An antibody Fv against an HNH domain-containing protein from Peptoniphilus

The surface that this antibody covers on the Peptoniphilus HNH domain-containing protein is largely helical, with further residues from strands and loops. It presents many lysines and arginines, several glutamates, and a hydrophobic patch of isoleucine, leucine and tryptophan.

Target sequence: MKERAECEICGRYDYLEEHHLIPGIANRKLSDKYKLRINVCRACHNKIHNEKELMNWSKKRGQKLFERKHSREEFIKVFGMSYL

Starting Fv: VH: QVQLVESGGGVVRPGRSLRLSCAASGFPISTRDMNWVRQAPGKGLEWVAYIDKEGDVKYYRDSVKGRFTISRDDSKNTLYLQMNSLRTEDTAVYYCAREQLLLNSSNNIADVLLVWGLGTTVTVSS VL: DIVMTQSPLSLSVTPGEPASISCRSSQSLVDDDGLNYLDWYLQKPGHSPQLLIYLASDRFSGVPDRFSGSGSGTEYTLKISRVEAEDVGVYYCMQSIEEPLTFGQGTKLEIK

A model of the two together, with the target as the first chain:
């Protein structure tokens, strides 16, 4: 049973869901491997999936987190493109 | 109530070490990226060090690289700055600061330094 | 490192009058989506800094609407439409487009 914590986007103290920053069936396992995940409330999770600007932010955030330890060239090799 | 409180400052001679602590309350530090920012007497703000929420990535300003180490202990909800080989130019008030995402009305997101500690004073003099 | 330059470094304002603070960066602070990664902080006497403005023009929650931010690229401005006694302190711009985070020198606002 999950405990309440601060949503990483809105700061509201709530039950959180795990959002994989780079979407897609093939990318889910890769996002887990590289820890490209954030914990957000349901409202923010729904917004990310329903609003183009937030989904674009999500993909860019995922790449930025990856590039803290890896090169852009490696990101393209792993995920097939660059969002930055 | 979200709060950051620094401690461990003091007066030391050049070449000595100090360890600063930043105790967090009202949130788990394991959920946030954290920074140290300093302010020399009569001077402006200067970023010092960064650690990500997982503790895997650390960045330092060039002038402290190799001498300072940022770390976190999530079980104690505390951020640390180990300062070795201190120099007179390290004299400052040291703040810890928590990063936070802010969402605006146009669905744009920024990372900001939202929550700052009270500061702890480090004086390095002969 | 991106150099942030503020002007003026000191400002003395009669209560109720406007104030304007400029911030210039050595490189563009605009990302490929057109967002300006420039924040403004206020440090009141004896206190730690507090956020006023983010993304160049967005007021943080609870910040009075007499504060406004504008600018793009390398030139940014913070305006206070009517200065009040509680606005005294040092104002800093900060860029967050790349590491390391860098601040302007600060602008001290005083009442006269």
């Amino acid at each position: 049973m999950k405990e309440r914590a601060e949503c990483e986007i809105c700061g509201r103290y709530d039950y959180l869901e795990e959002h994989h920053l780079i979407p897609g069936i093939a990318n889910r396992k890769l996002s887990d491997k590289y820890k490209l995940r954030i914990n957000v409330c349901r409202a923010c999770h729904n917004k990310i999936h329903n609003e183009k600007e937030l989904m674009n932010w999500s993909k860019k955030r995922g790449q930025k987190l990856f590039e803290r330890k890896h090169s852009r060239e490696e990101f393209i090799k792993v995920f097939g493109m660059s969002y930055l | 109530q979200v709060q950051l409180v620094e401690s461990g400052g003091g007066v030391v001679r050049p070449g000595r070490s100090l360890r600063l602590s930043c105790a967090a309350s009202g949130f788990p530090i394991s959920t946030r990226d954290m920074n140290w920012v300093r302010q020399a007497p009569g001077k402006g703000l200067e970023w010092v060090a960064y650690i990500d929420k997982e503790g895997d990535v650390k960045y330092y300003r060039d002038s402290v690289k190799g001498r300072f180490t940022i770390s976190r202990d999530d079980s104690k909800n505390t951020l640390y700055l180990q300062m070795n080989s201190l120099r007179t130019e390290d004299t400052a008030v040291y703040y810890c600061a928590r990063e936070q995402l802010l969402l605006n009305s146009s669905n744009n997101i920024a990372d900001v330094l939202l929550v700052w500690g009270l500061g702890t004073t480090v004086t390095v003099s002969s | 490192d991106i150099v942030m330059t503020q002007s003026p470094l000191s400002l003395s304002v009669t209560p109720g009058e406007p104030a304007s603070i400029s911030c210039r960066s050595s490189q563009s602070l605009v990302d490929d989506d057109g967002l300006n990664y420039l924040d403004w902080y206020l440090q009141k006497p004896g206190h730690s800094p507090q956020l006023l403005i983010y993304l160049a023009s967005d007021r943080f929650s609870g910040v009075p609407d007499r504060f406004s931010g504008s600018g793009s690229g390398t030139e940014y401005t913070l305006k206070i439409s009517r200065v009040e006694a509680e606005d005294v302190g040092v104002y800093y711009c900060m860029q967050s487009i790349e590491e390391p985070l860098t601040f302007g020198q600060g602008t001290k606002l005083e009442i006269k």

Antibody residues are marked heavy or light, and numbering runs sequentially along each chain. All structures and binding changes described here are computed predictions, not experimental observations.

In the starting Fv, heavy L101, L103 and I109 of CDR-H3 lie on the patch formed by target I9, L54 and W57. Heavy R32, K53 and R98 pair with target glutamates, while aspartates from both chains meet target lysines and arginines. Each design is built on the current lead, initially this Fv, and compared with it.

The first design carries heavy E54Y, and modelled binding moves neither up nor down. Glutamate and tyrosine at this CDR-H2 position both rest against target K35, so the contact does not appear to need a negative charge.

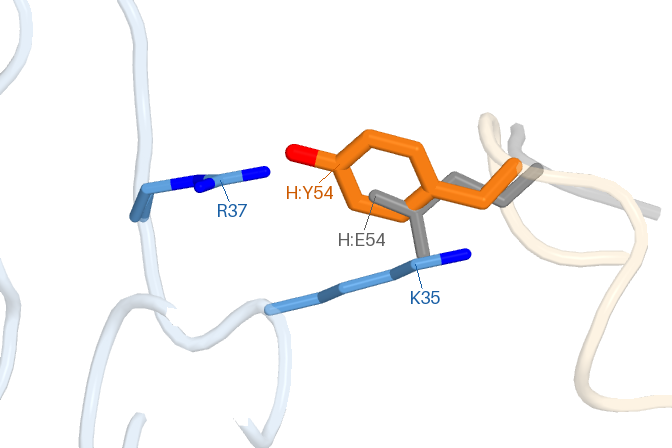
Heavy E54Y is shown with the old side chain in gray, the new one in orange, and target K35 and R37 in blue. In every panel, a dashed line is a polar contact in that particular model; the description keeps to bonds found in a majority of the models.

Should heavy E54D be adopted, the target is expected to be held about as tightly. The shorter aspartate still reaches target K35. Heavy Y59 also settles against target R68 and hydrogen-bonds to its backbone, without evident benefit. The current lead keeps heavy E54.

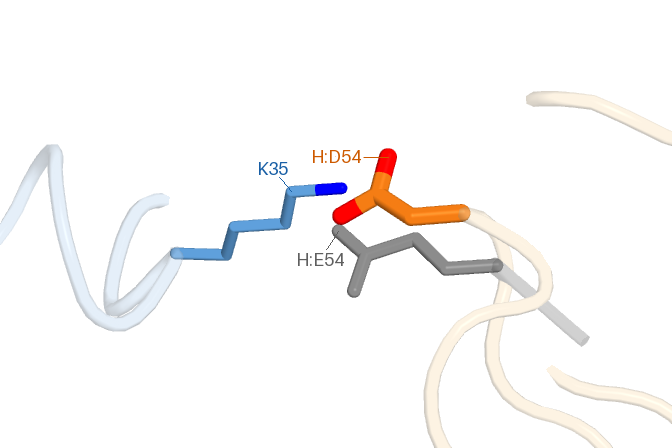
Heavy E54D is shown beside target K35.

Heavy N107L, in CDR-H3, has a neutral influence on predicted binding. Asparagine hydrogen-bonds to target E51 and touches target L54, whereas leucine simply lies against both. Either the hydrogen bond is worth little or the added nonpolar contact makes up for it. The mutation is not kept.

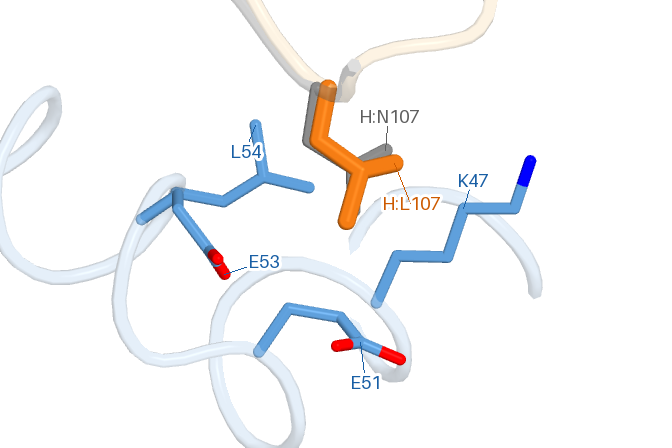
Heavy N107L is shown with target K47, E51, E53 and L54.

With heavy N107G, computed affinity falls. Glycine has no side chain to offer target E51 or L54, and the model cannot place this variant reliably. Lost contact and a more flexible loop are both plausible causes.

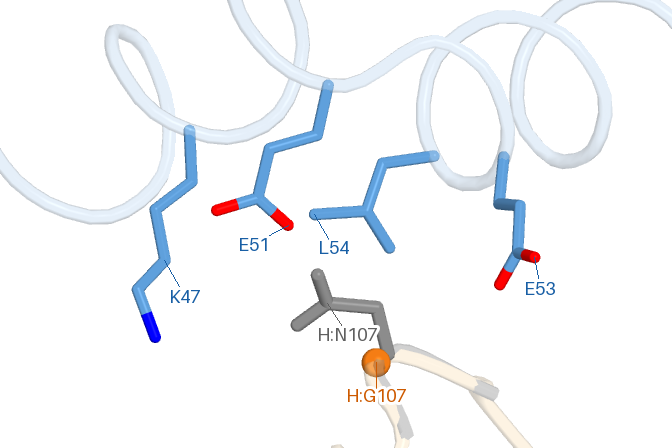
Heavy N107G is shown with target K47, E51, E53 and L54.

From what the model says, heavy D111W likely diminishes binding a great deal. The aspartate forms a salt bridge with target R61, and no dependable structure emerges for its replacement. The large indole may not fit here, although this design alone cannot separate added bulk from lost charge.

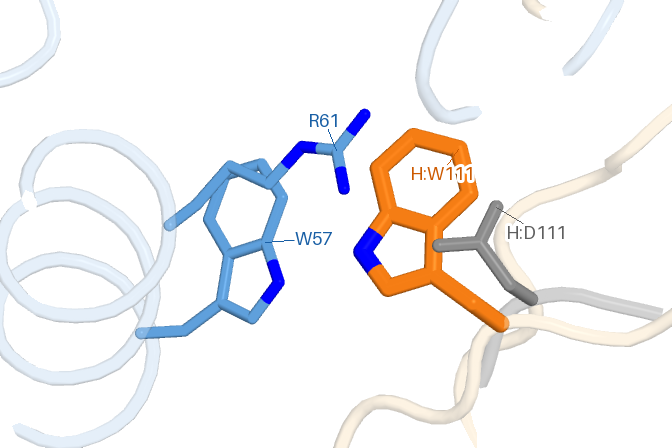
Heavy D111W is shown near target W57 and R61.

After heavy R32L + heavy I109M, modelled binding drops sharply. Leucine cannot reproduce the salt bridge from heavy R32 to target E6, and a flexible methionine replaces the branched isoleucine on target I9, L54 and W57. The new arrangement is uncertain, and the loss cannot be assigned to either mutation.

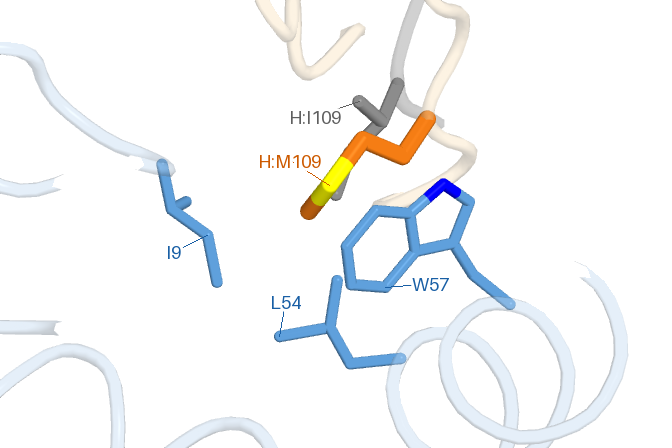
Heavy I109M is shown with target I9, L54 and W57.

Should heavy I109F be adopted, the target is predicted to be held far more weakly. Phenylalanine is hydrophobic like the isoleucine that covers target I9, L54 and W57, yet the model finds no convincing fit for the variant. The patch probably selects for shape as well, and a broad, rigid ring may be too large.

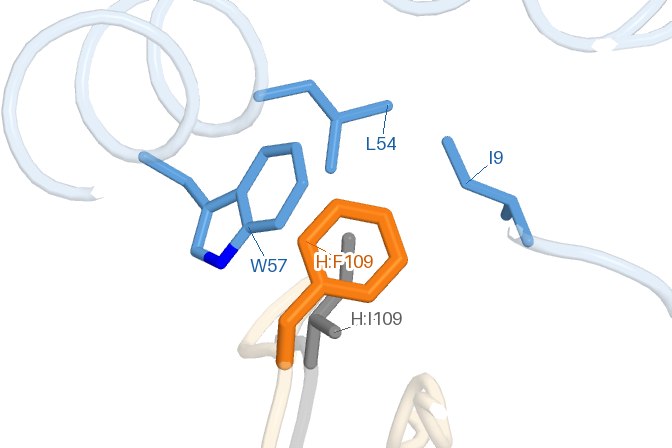
Heavy I109F is shown with target I9, L54 and W57.

Heavy D111M is about neutral for computed binding and is not carried forward. The salt bridge to target R61 disappears and methionine finds no lasting partner, while heavy K53 gains contact with target E8. The charge at heavy 111 therefore seems dispensable, which points to bulk as the trouble with tryptophan.

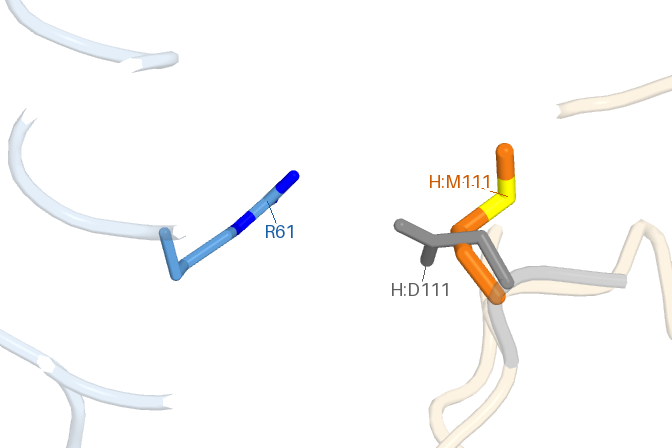
Heavy D111M is shown beside target R61.

With heavy L101K, predicted affinity falls steeply. Leucine sits against target E8, I9 and W57, but where lysine would lie is unresolved. Although it could in principle pair with target E8, burying a charge beside the two hydrophobic residues probably costs more than that would return.

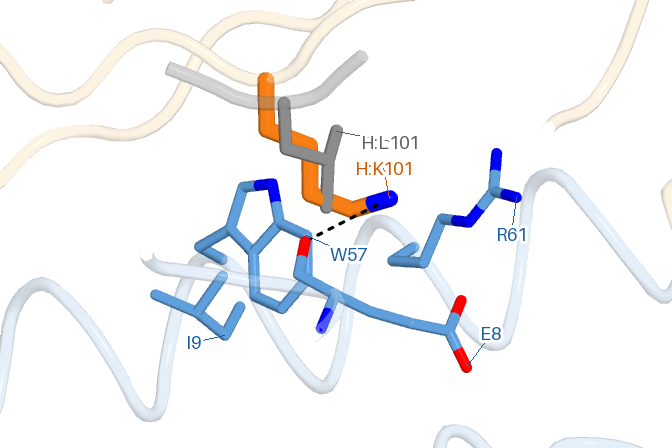
Heavy L101K is shown with target E8, I9, W57 and R61.

According to the model, heavy D56Q + heavy R98E likely weakens binding severely. Neutral glutamine gives up the salt bridges from heavy D56 to target K35 and K69, and glutamate puts a negative charge where heavy R98 pairs with target E6. Poorer charge matching is a reasonable inference, but there is no trustworthy structure and the two effects are not separated.

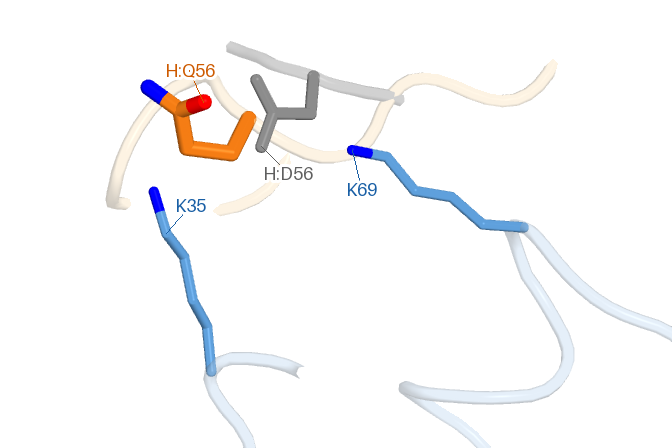
Heavy D56Q is shown with target K35 and K69.

After heavy R98L + light D32W, modelled binding moves far downward. The original residues form salt bridges with target E6 and K60 respectively. Neither replacement can do so, and their placement is uncertain. Both designs that remove heavy R98 fare badly, though each has a second mutation that could be responsible.

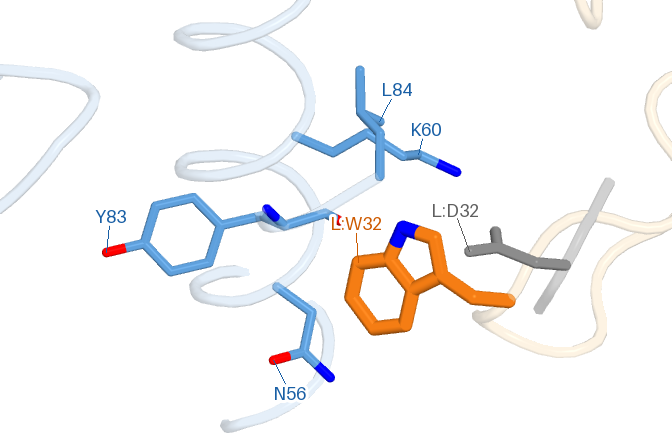
Light D32W is shown with target N56, K60, Y83 and L84.

Should heavy L101K + light D33W be adopted, a much weaker hold on the target is expected. The design gives up the leucine on target E8, I9 and W57 and a CDR-L1 salt bridge to target K60, and it yields no reliable complex. Since heavy L101K is very damaging alone, little can be concluded about light D33W.

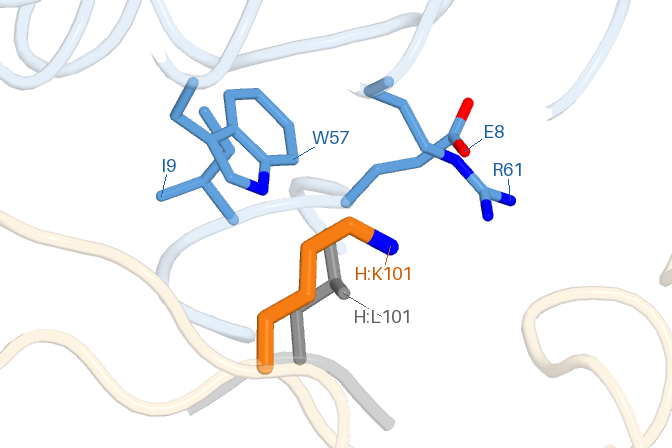
Heavy L101K is shown among target E8, I9, W57 and R61.

Heavy N107P favors binding in the model, and this design becomes the current lead. Proline forgoes the hydrogen bond to target E51 and rests against E51 and L54, while heavy R32 gains contact with target E8. Leucine touches the same two residues to no advantage and glycine does harm, so proline may help by restricting the loop to a suitable shape.

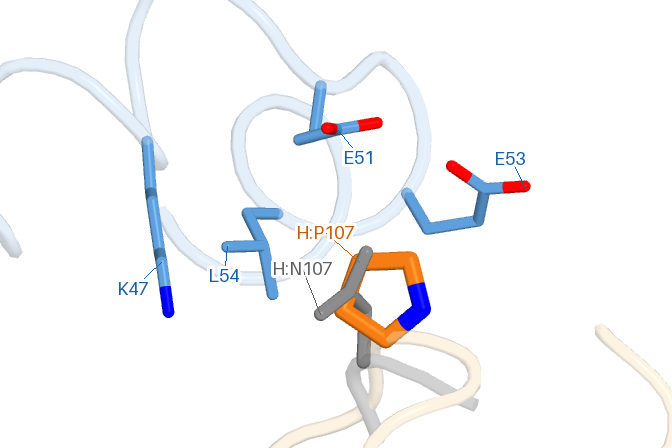
Heavy N107P is shown with target K47, E51, E53 and L54.

With heavy T31S + heavy Y50D, predicted affinity rises, and both mutations join the current lead. Serine, like threonine, only grazes target E8. The tyrosine lies against target R68 and hydrogen-bonds to it, whereas the aspartate has no persistent partner in this design. These contacts do not explain the gain. Negative charge near target R68 may help, but neither mutation is tested alone.

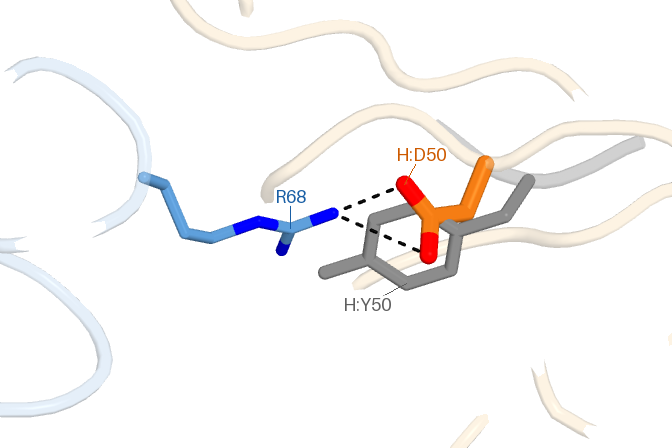
Heavy Y50D is shown beside target R68.

The model indicates that heavy D56E + light D31S likely diminishes binding. Glutamate preserves the salt bridges to target K35 and K69. Light D31 pairs with target K60 in the current lead, but serine merely brushes target K64, and light D32 and D33 also lose their bridges to target K60. Disruption of this acidic cluster is the likelier cause, although a cost from heavy D56E cannot be excluded.

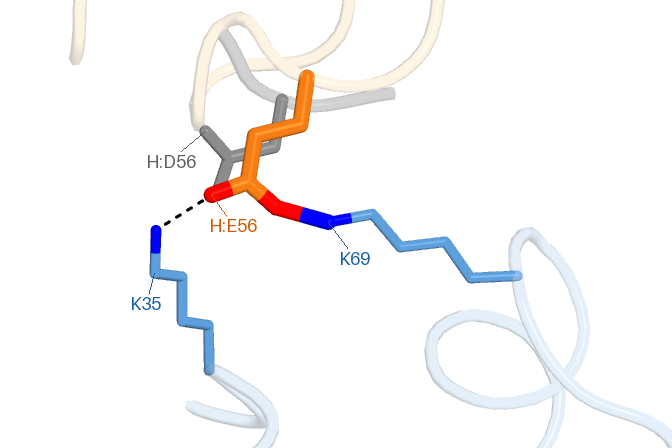
Heavy D56E is shown with target K35 and K69.

After heavy P107Y, computed binding moves downward from the current lead. Proline there touches target E51, E53 and L54, and tyrosine keeps only E51 and L54. Farther away, light D33 loses its bridge to target K60 as light D31 gains one to target K64. The result fits a role for backbone restraint, and the proline stays.

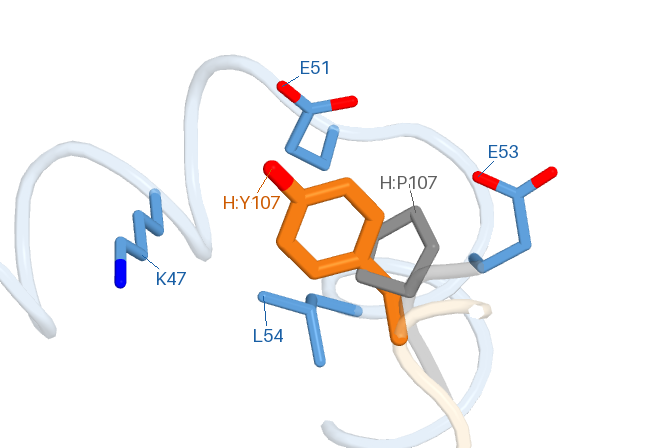
Heavy P107Y is shown with target K47, E51, E53 and L54.

Light E99D, in CDR-L3, is predicted to favor binding and is kept. Glutamate makes no sustained contact with the target, but the shorter aspartate forms a salt bridge with target R68. Heavy D33 switches from target R68 to R61, and heavy K53 and D56 gain contact with target I38 and K35 respectively. As the charge is unchanged, the benefit probably comes from its placement and the resulting exchange of partners.

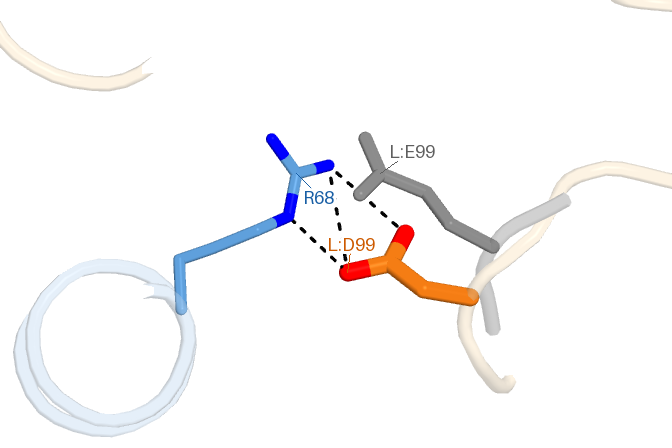
Light E99D is shown beside target R68.

The best design of the series is heavy T31S + heavy Y50D + heavy N107P + light E99D. Its predicted binding is far better than that of the starting Fv, and its interface is modelled with confidence. In this complex, heavy D50 joins light D99 in pairing with target R68.

Final Fv: VH: QVQLVESGGGVVRPGRSLRLSCAASGFPISSRDMNWVRQAPGKGLEWVADIDKEGDVKYYRDSVKGRFTISRDDSKNTLYLQMNSLRTEDTAVYYCAREQLLLNSSPNIADVLLVWGLGTTVTVSS VL: DIVMTQSPLSLSVTPGEPASISCRSSQSLVDDDGLNYLDWYLQKPGHSPQLLIYLASDRFSGVPDRFSGSGSGTEYTLKISRVEAEDVGVYYCMQSIEDPLTFGQGTKLEIK

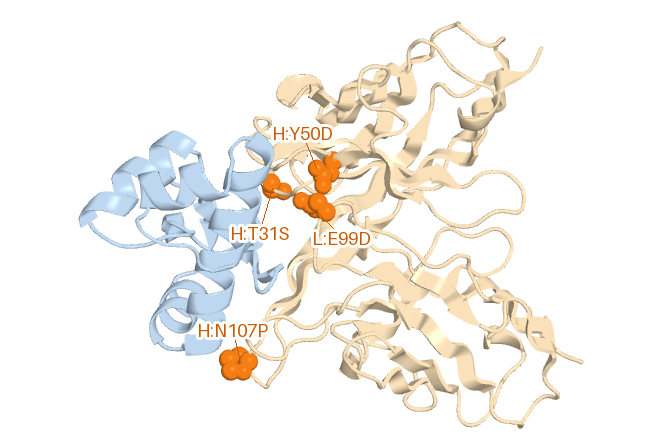
The whole final complex is shown with the target in pale blue, the antibody in pale orange, and the side chains that differ from the start as orange spheres.

Against this target, the predictions favor branched aliphatic side chains on the patch of target I9, L54 and W57, as supplied by heavy L101, L103 and I109. Beside them, proline is the preferred residue of those tried at heavy 107.

Around the patch, the favored design matches charges. Heavy R32 and R98 meet target E6, and heavy K53 meets target E8. Aspartates face target R68 from heavy 50 and light 99, target R61 from heavy 33, target K69 from heavy 56, and target K60 from light 31 to 33. Apart from light 99, support for these pairings comes from combined mutations or modelled contacts alone.

Heavy 54 tolerates tyrosine or aspartate, and heavy 111 tolerates methionine. The predictions argue against lysine at heavy 101, glycine at heavy 107, bulky aromatic rings at heavy 109 or 111, and combinations that strip away salt bridges to target E6 or K60.